Shaping a minibinder for a pentatricopeptide repeat protein

The starting design is a helical minibinder of 65 residues with no confidently predicted way of sitting on its target, a pentatricopeptide repeat-containing protein from flowering plants (Mesangiospermae).

Target, possibly a single domain: MLKDGSSSPNAFTISCALMACARLSVLRFGREIHAYVFRNQSEAEILFVNNCLIDMYSKCGHIDAAQKVFYRIPQKNYVSFTSLMTGYGMHGRGEDALSIFAEMHKSGLSPDGVTLLVLLYACSHSGMVEQGLRYFETMGKDYGLVLVLNTMLVLLIR

Starting binder: SFLDEILEALESGEIKSKEDAQKIFELLKPAYEEIRKKRGQNPEQRRNYLIQFIKILAKLAEFIQ

Predicted starting complex, target first:
């Protein structure tokens, strides 16, 4: 896929390939793409590509590699944090997801409905639902739950 | 209870389509309002009901991908 091109694949093509690897859970091809990204450092600094790598490694069962990619991102965005939190949730590591959530807050990013939905998912999959509920209560009486419900309305129902 | 029946259906795998998840989500909005306004003066009972509600939301979130 990457070896016969007369022109280098761009970030869009790399990201599409990583999303395919994530959906098919094909770690070997994902690692080959990662190695290509590393060798081509102008592409390695693209935030969208690194966020796709986090997702790919998480869905391929390699959460520690996802974590390493995450910490190498110089300026993380919402997708960076929520991708790793989702990965920890898929792996039953809810306490690690909460640690990443705390880092997001300290970085000055305010949680939105997607962030809270991901936190809820991670806590539920890790048997930590009561901890998730306590966090929602610290945001105000119904604020957290209303935000999650509105987000689900948009994302589940359209 | 109503929430117990919904959670059991989700955990059994009988709910497999996004369309079914959408229908269940529409049923939950009135249930949440009942939790807030009139269900139970017992704080422990209300909290246990909220925990079930949250588990259902988490299961429905799996259909969002």
């Amino acid at each position: 896929m990457l070896k016969d091109g007369s022109s280098s694949p761009n970030a869009f093509t790399i990201s599409c390939a990583l999303m395919a690897c994530a959906r098919l859970s094909v770690l070997r091809f994902g690692r080959e793409i990662h190695a290509y990204v590393f060798r081509n450092q102008s592409e390695a600094e693209i935030l969208f590509v690194n966020n796709c790598l986090i997702d790919m490694y998480s869905k391929c069962g390699h959460i520690d590699a996802a974590q390493k990619v995450f910490y190498r991102i110089p300026q993380k965005n919402y997708v960076s944090f929520t991708s790793l939190m989702t990965g920890y949730g898929m792996h039953g590591r809810g306490e690690d997801a909460l640690s990443i959530f705390a880092e997001m807050h300290k970085s000055g990013l305010s949680p939105d409905g997607v962030t809270l939905l991901v936190l809820l998912y991670a806590c539920s999959h890790s048997g930590m639902v009561e901890q998730g509920l306590r966090y929602f209560e610290t945001m105000g009486k119904d604020y957290g739950l209303v935000l999650v419900l509105n987000t689900m309305l948009v994302l589940l129902i359209r | 209870s109503f929430l117990d029946e919904i959670l059991e259906a989700l955990e059994s795998g009988e709910i497999k389509s996004k369309e079914d998840a959408q229908k269940i989500f529409e049923l939950l909005k009135p249930a949440y309002e009942e939790i807030r306004k009139k269900r139970g003066q017992n704080p422990e009972q209300r909290r246990n009901y909220l925990i079930q509600f949250i588990k259902i939301l988490a299961k429905l979130a799996e259909f969002i991908q």

All structures, and all verdicts on whether binding rises, falls or holds, come from computation rather than measurement. Each trial edits the template, the best binder so far. Residues belong to the binder unless marked as the target's.

Trial 1. Q: What follows from changing isoleucine 51 to lysine and leucine 57 to glycine, both in helix 3? A: A predicted loss. Glycine may loosen the helix, but neither version has a reliable pose to explain the result.

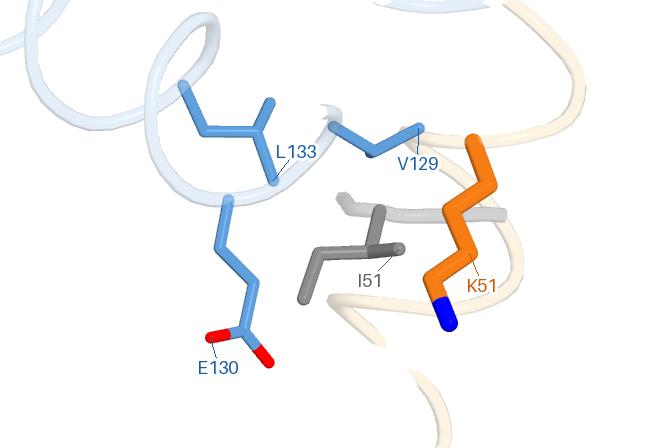
Isoleucine 51 to lysine near target Val129, Glu130 and Leu133, with the old side chain gray, the new orange and the target blue, as in all close-ups. Dashes in these pictures mark polar contacts in a single prediction; some don't hold up in repeat predictions, and the text doesn't count them.

Trial 2. Q: What about glutamate 26 to aspartate in helix 2, with leucine 57 to glutamate and leucine 60 to tyrosine in helix 3? A: These give a predicted loss. Both leucines become more polar, and the binder's placement stays uncertain.

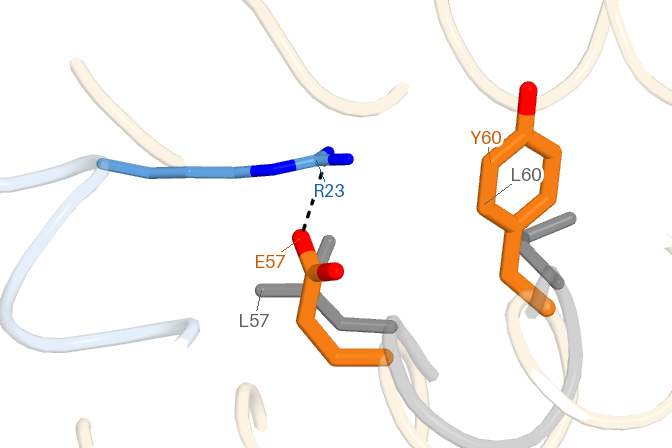
Leucine 57 to glutamate and leucine 60 to tyrosine, with target Arg23 and the old binder laid onto the new pose.

Trial 3. Q: How do lysine 29 to tyrosine in helix 2 and alanine 58 to glutamine in helix 3 fare? A: The prediction is a loss. One edit removes a charge and the other adds polar bulk, without yielding trustworthy contacts.

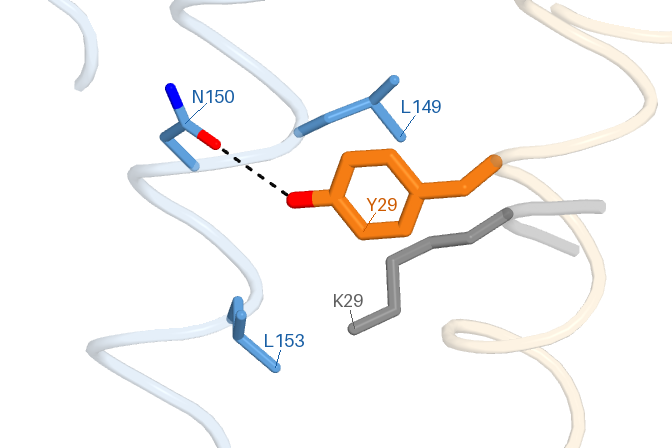
Lysine 29 to tyrosine, with target Leu149, Asn150 and Leu153.

Trial 4. Q: Suppose helix 2 takes alanine 21 to methionine and phenylalanine 25 to tyrosine, and helix 3 isoleucine 64 to proline? A: A loss is predicted. Proline could fray the helix end, though no dependable pose supports that guess.

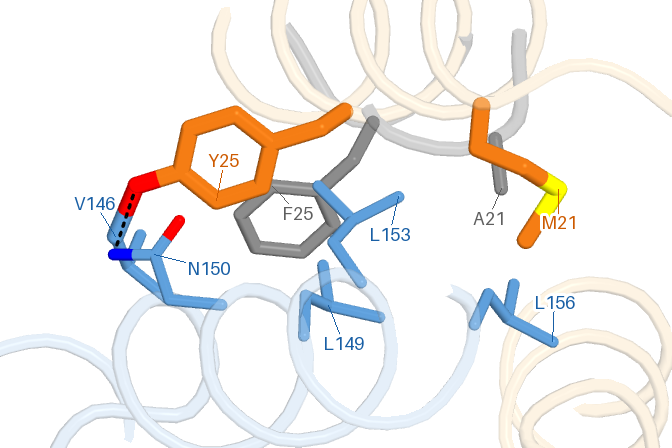
Phenylalanine 25 to tyrosine and alanine 21 to methionine near target Leu149, Leu153 and Leu156, with the old binder laid onto the new pose.

Trial 5. Q: What comes of isoleucine 54 to valine and alanine 61 to lysine in helix 3? A: A predicted loss. Trimming one nonpolar side chain and replacing another with a charge leaves the pose unresolved.

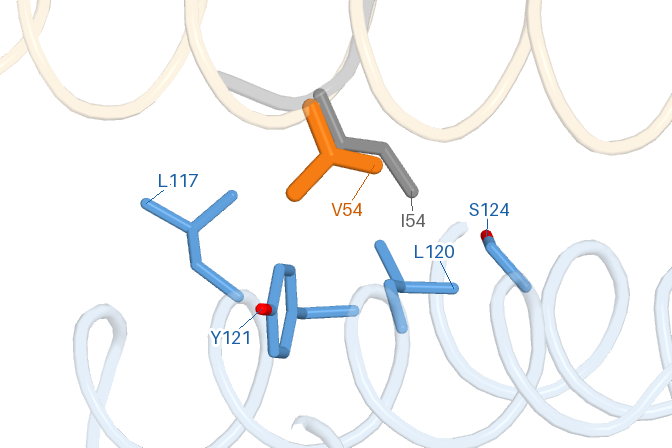
Isoleucine 54 to valine near target Leu120 and Tyr121, with the old binder laid onto the new pose.

Trial 6. Q: And arginine 36 to asparagine in helix 2, with leucine 57 to tyrosine? A: The pair brings a predicted loss. A charge goes and a ring arrives, but there is no credible interface to interpret.

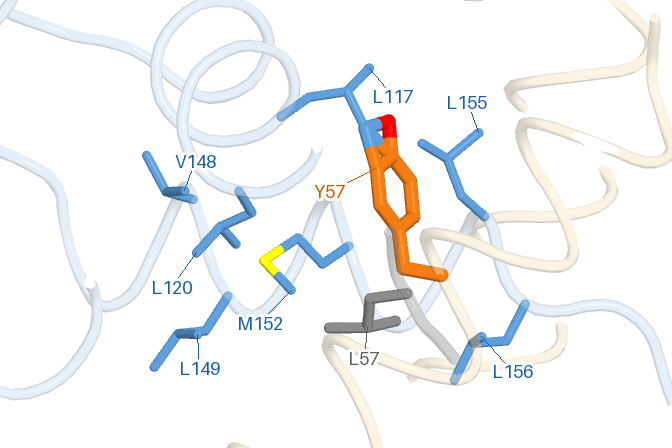
Leucine 57 to tyrosine, with target Leu120, Leu149 and Met152.

Trial 7. Q: What happens with glutamate 26 to arginine and leucine 57 to glutamate? A: The outcome is a predicted loss, again without a settled pose. Every replacement of Leu57 so far comes with other edits, so its share is unknown. The starting design remains the template.

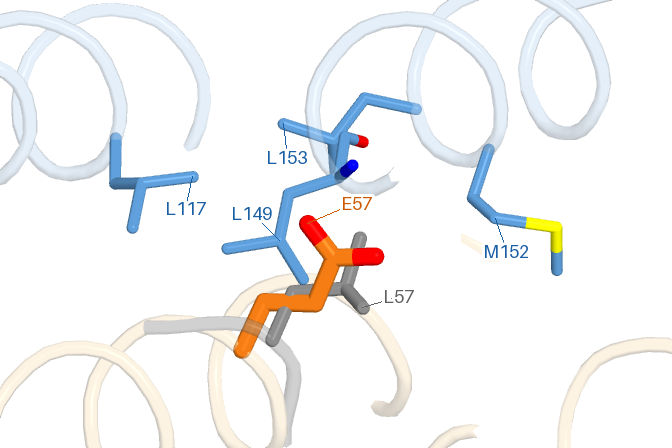
Leucine 57 to glutamate near target Leu149 and Met152, with the old binder laid onto the new pose.

Trial 8. Q: How does the binder respond to glutamine 22 to isoleucine and phenylalanine 25 to valine in helix 2, plus isoleucine 51 to lysine? A: With a large predicted gain, and all three edits enter the template. A confident pose appears: Ile22 rests against target Leu156 and Ile157, and Val25 against target Met152 and Leu153. Lys51 lies on target Val129 and forms a salt bridge with target Glu130. Compact nonpolar side chains plausibly suit the greasy patch while lysine complements the acid, but no edit earns the credit alone. Lys51 also features in trial 1's loss.

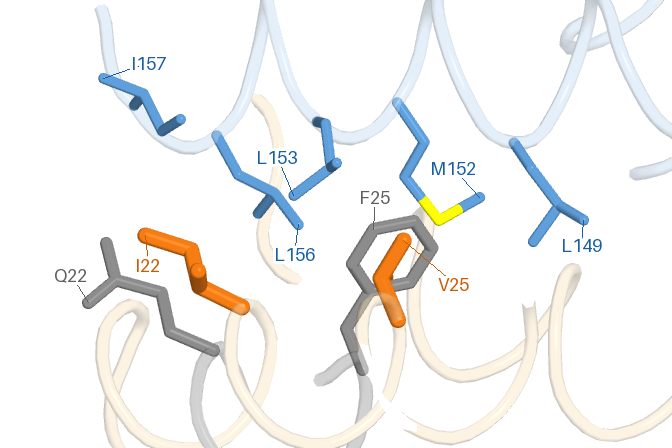
Phenylalanine 25 to valine and glutamine 22 to isoleucine, with target Met152, Leu153, Leu156 and Ile157.

Trial 9. Q: What do arginine 46 to lysine and alanine 58 to leucine do in helix 3? A: They produce a predicted loss. Position 46 has no steady target contact either way. Ala58 grazes target Leu120, Tyr121 and Ser124, and leucine only the last two. Ile22 gains target Leu153, but Val25, Leu50 and Lys51 lose their packing against target Met152, Leu133 and Val129, respectively. The larger side chain at 58 may nudge the binder out of place.

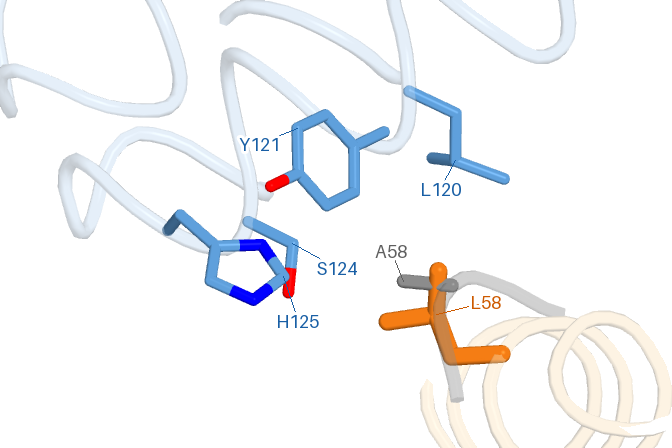
Alanine 58 to leucine, with target Leu120, Tyr121 and Ser124.

Trial 10. Q: What results from phenylalanine 53 to methionine and leucine 57 to isoleucine in helix 3? A: A predicted gain, and both are carried forward. Neither residue at 53 holds a target contact. Ile57 keeps target Leu149 and Met152 but gives up target Leu120, while Val25 gains target Leu149. A hydrogen bond from Tyr32 to the backbone of target Asp142 disappears, as does Arg36's salt bridge to that residue. The helices may settle better, but the contacts do not clearly explain the gain.

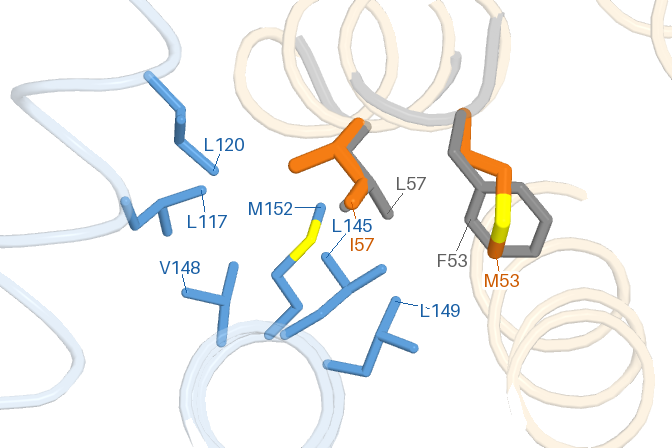
Leucine 57 to isoleucine and phenylalanine 53 to methionine, with target Leu120, Leu149 and Met152.

Trial 11. Q: What of valine 25 to alanine and leucine 60 to asparagine? A: The predicted loss is large. In the template, Val25 meets target Leu149, Met152 and Leu153, and Leu60 also covers that methionine. The variant has no reliable pose, probably because a smaller side chain and a polar one together leave this patch poorly covered.

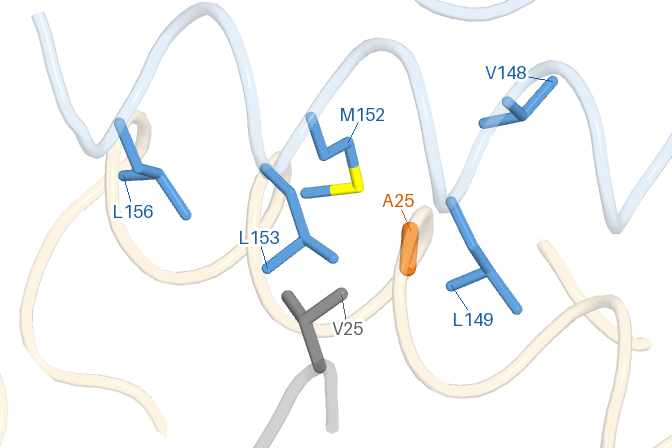
Valine 25 to alanine near target Leu149, Met152 and Leu153, with the variant laid onto the earlier design's pose.

Trial 12. Q: How do methionine 53 to phenylalanine and isoleucine 57 to phenylalanine compare with the template? A: They bring a large predicted loss. Position 53 still makes no steady contact. Phe57 adds target Leu120, Leu145 and Val148 to isoleucine's partners, and Lys51 gains target Leu133, but Val25 loses target Leu149. Since Phe53 merely restores the residue present in trial 8, suspicion falls on the ring at 57, which may fit poorly despite its wider reach.

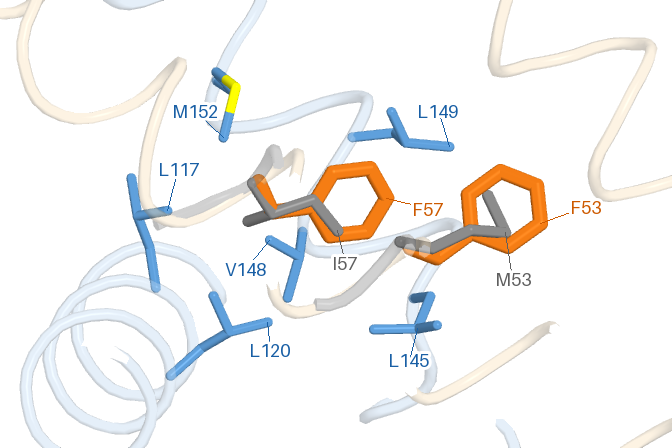
Isoleucine 57 to phenylalanine and methionine 53 to phenylalanine, with target Leu145, Val148, Leu149 and Met152.

Trial 13. Q: What is the effect of lysine 51 to phenylalanine and lysine 55 to arginine in helix 3? A: A predicted loss. Phe51 keeps lysine's packing and adds target Leu133, but cannot form the salt bridge to target Glu130. Lys55 rests on target Val129, whereas arginine only brushes it and target Ser124. Arg36 regains its bridge to target Asp142, apparently too little to compensate.

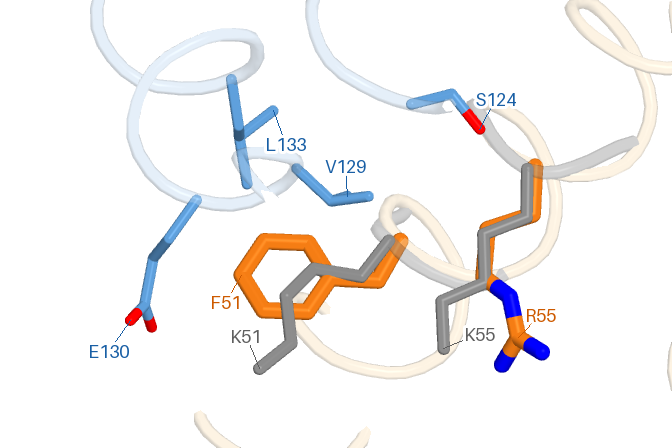
Lysine 51 to phenylalanine and lysine 55 to arginine, with target Ser124, Val129, Glu130 and Leu133.

Trial 14. Q: What about lysine 51 to histidine with leucine 60 to methionine? A: A large loss is predicted. Met60 meets target Met152 as leucine does. His51 stays on target Val129 but offers target Glu130 a hydrogen bond in place of the salt bridge. Ile22 gains target Leu153, while Leu50 loses target Leu133 and Lys55 loses target Val129. Together with trial 13, this suggests that the positive charge at 51 matters, though neither trial isolates it.

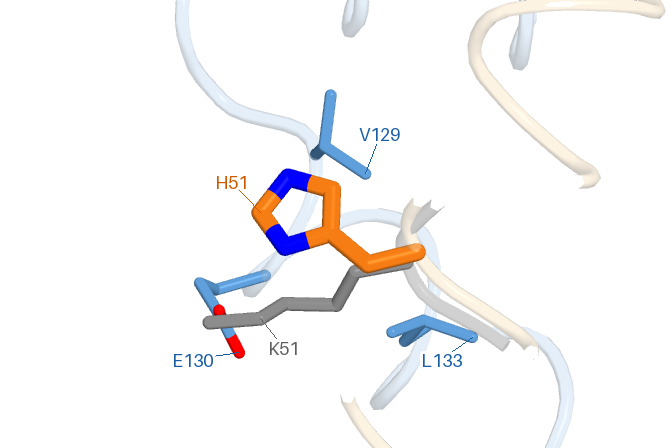
Lysine 51 to histidine, with target Val129, Glu130 and Leu133.

Trial 15. Q: Where do leucine 28 to isoleucine in helix 2 and isoleucine 64 to phenylalanine in helix 3 lead? A: To a large predicted loss. Position 28 keeps target Leu149, and Lys51 gains target Leu133. Ile64 nestles among target Met152, Leu155 and Leu156, but phenylalanine retains only the last. The rigid ring may not fit there, although Ile28 could also contribute.

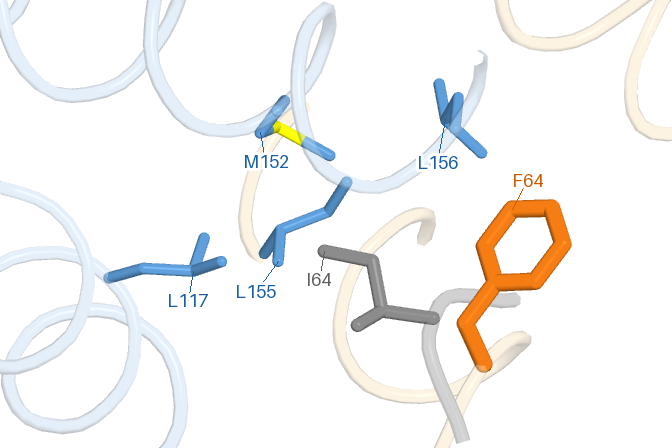
Isoleucine 64 to phenylalanine, with target Met152, Leu155 and Leu156.

Trial 16. Q: What happens with asparagine 42 to serine in a loop and glutamine 65 to leucine at the chain's end? A: A predicted gain, so both join the template. Position 42 has no steady target contact before or after. Gln65 has none either, but Leu65 settles against target Thr86, Val118 and Tyr121, and Ala61 now meets that tyrosine too. Extending the nonpolar interface is the likely reason, though a contribution from Ser42 cannot be excluded.

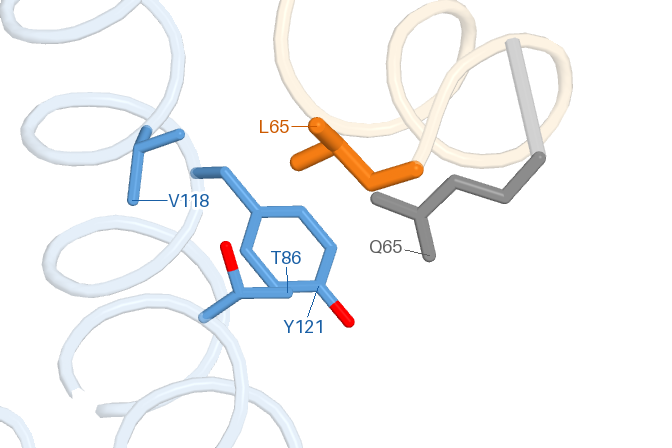
Glutamine 65 to leucine near target Thr86, Val118 and Tyr121, with the old binder laid onto the new pose.

The best design overall comes from trial 16 and combines the edits of trials 8, 10 and 16. It has a confidently modelled interface and a large predicted gain over the start.

Final binder: SFLDEILEALESGEIKSKEDAIKIVELLKPAYEEIRKKRGQSPEQRRNYLKQMIKIIAKLAEFIL

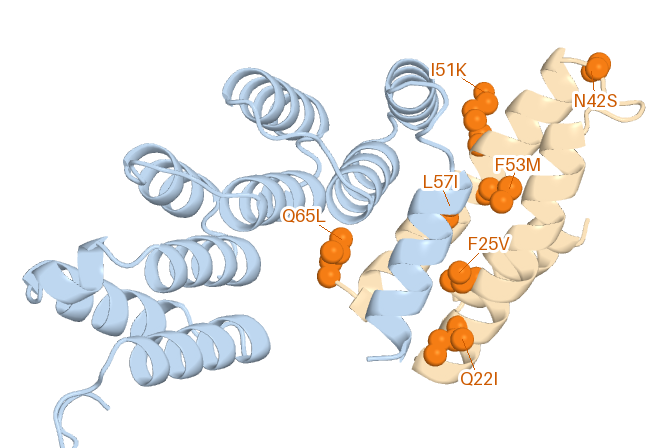
The final complex, with the target pale blue, the binder pale orange and side chains that differ from the start as orange spheres.

For this target, the predictions favor a broad nonpolar face on helices 2 and 3, built mostly from aliphatic side chains. Ile22, Val25, Leu28, Ile57, Leu60 and Ile64 cover the target's greasy stretch from Leu149 to Ile157. Leu50 and Ile54 meet target Leu133, Ala61 and Leu65 reach target Tyr121, and Tyr32 lies on target Leu145 and Val146.

The favored polar partners are positive side chains facing the target's acids: Lys51 pairs with target Glu130, and Arg47 with target Glu130 and Glu137. Hydrogen bonds link Lys29 to target Asn150 and Glu62 to target His125.

With the caution that every trial combines edits, the predictions argue against aromatic rings at 57 and 64, extra bulk at 58, removing the charge at 51, and shrinking Val25 while making 60 polar. They appear to reward a close fit more than a wider reach.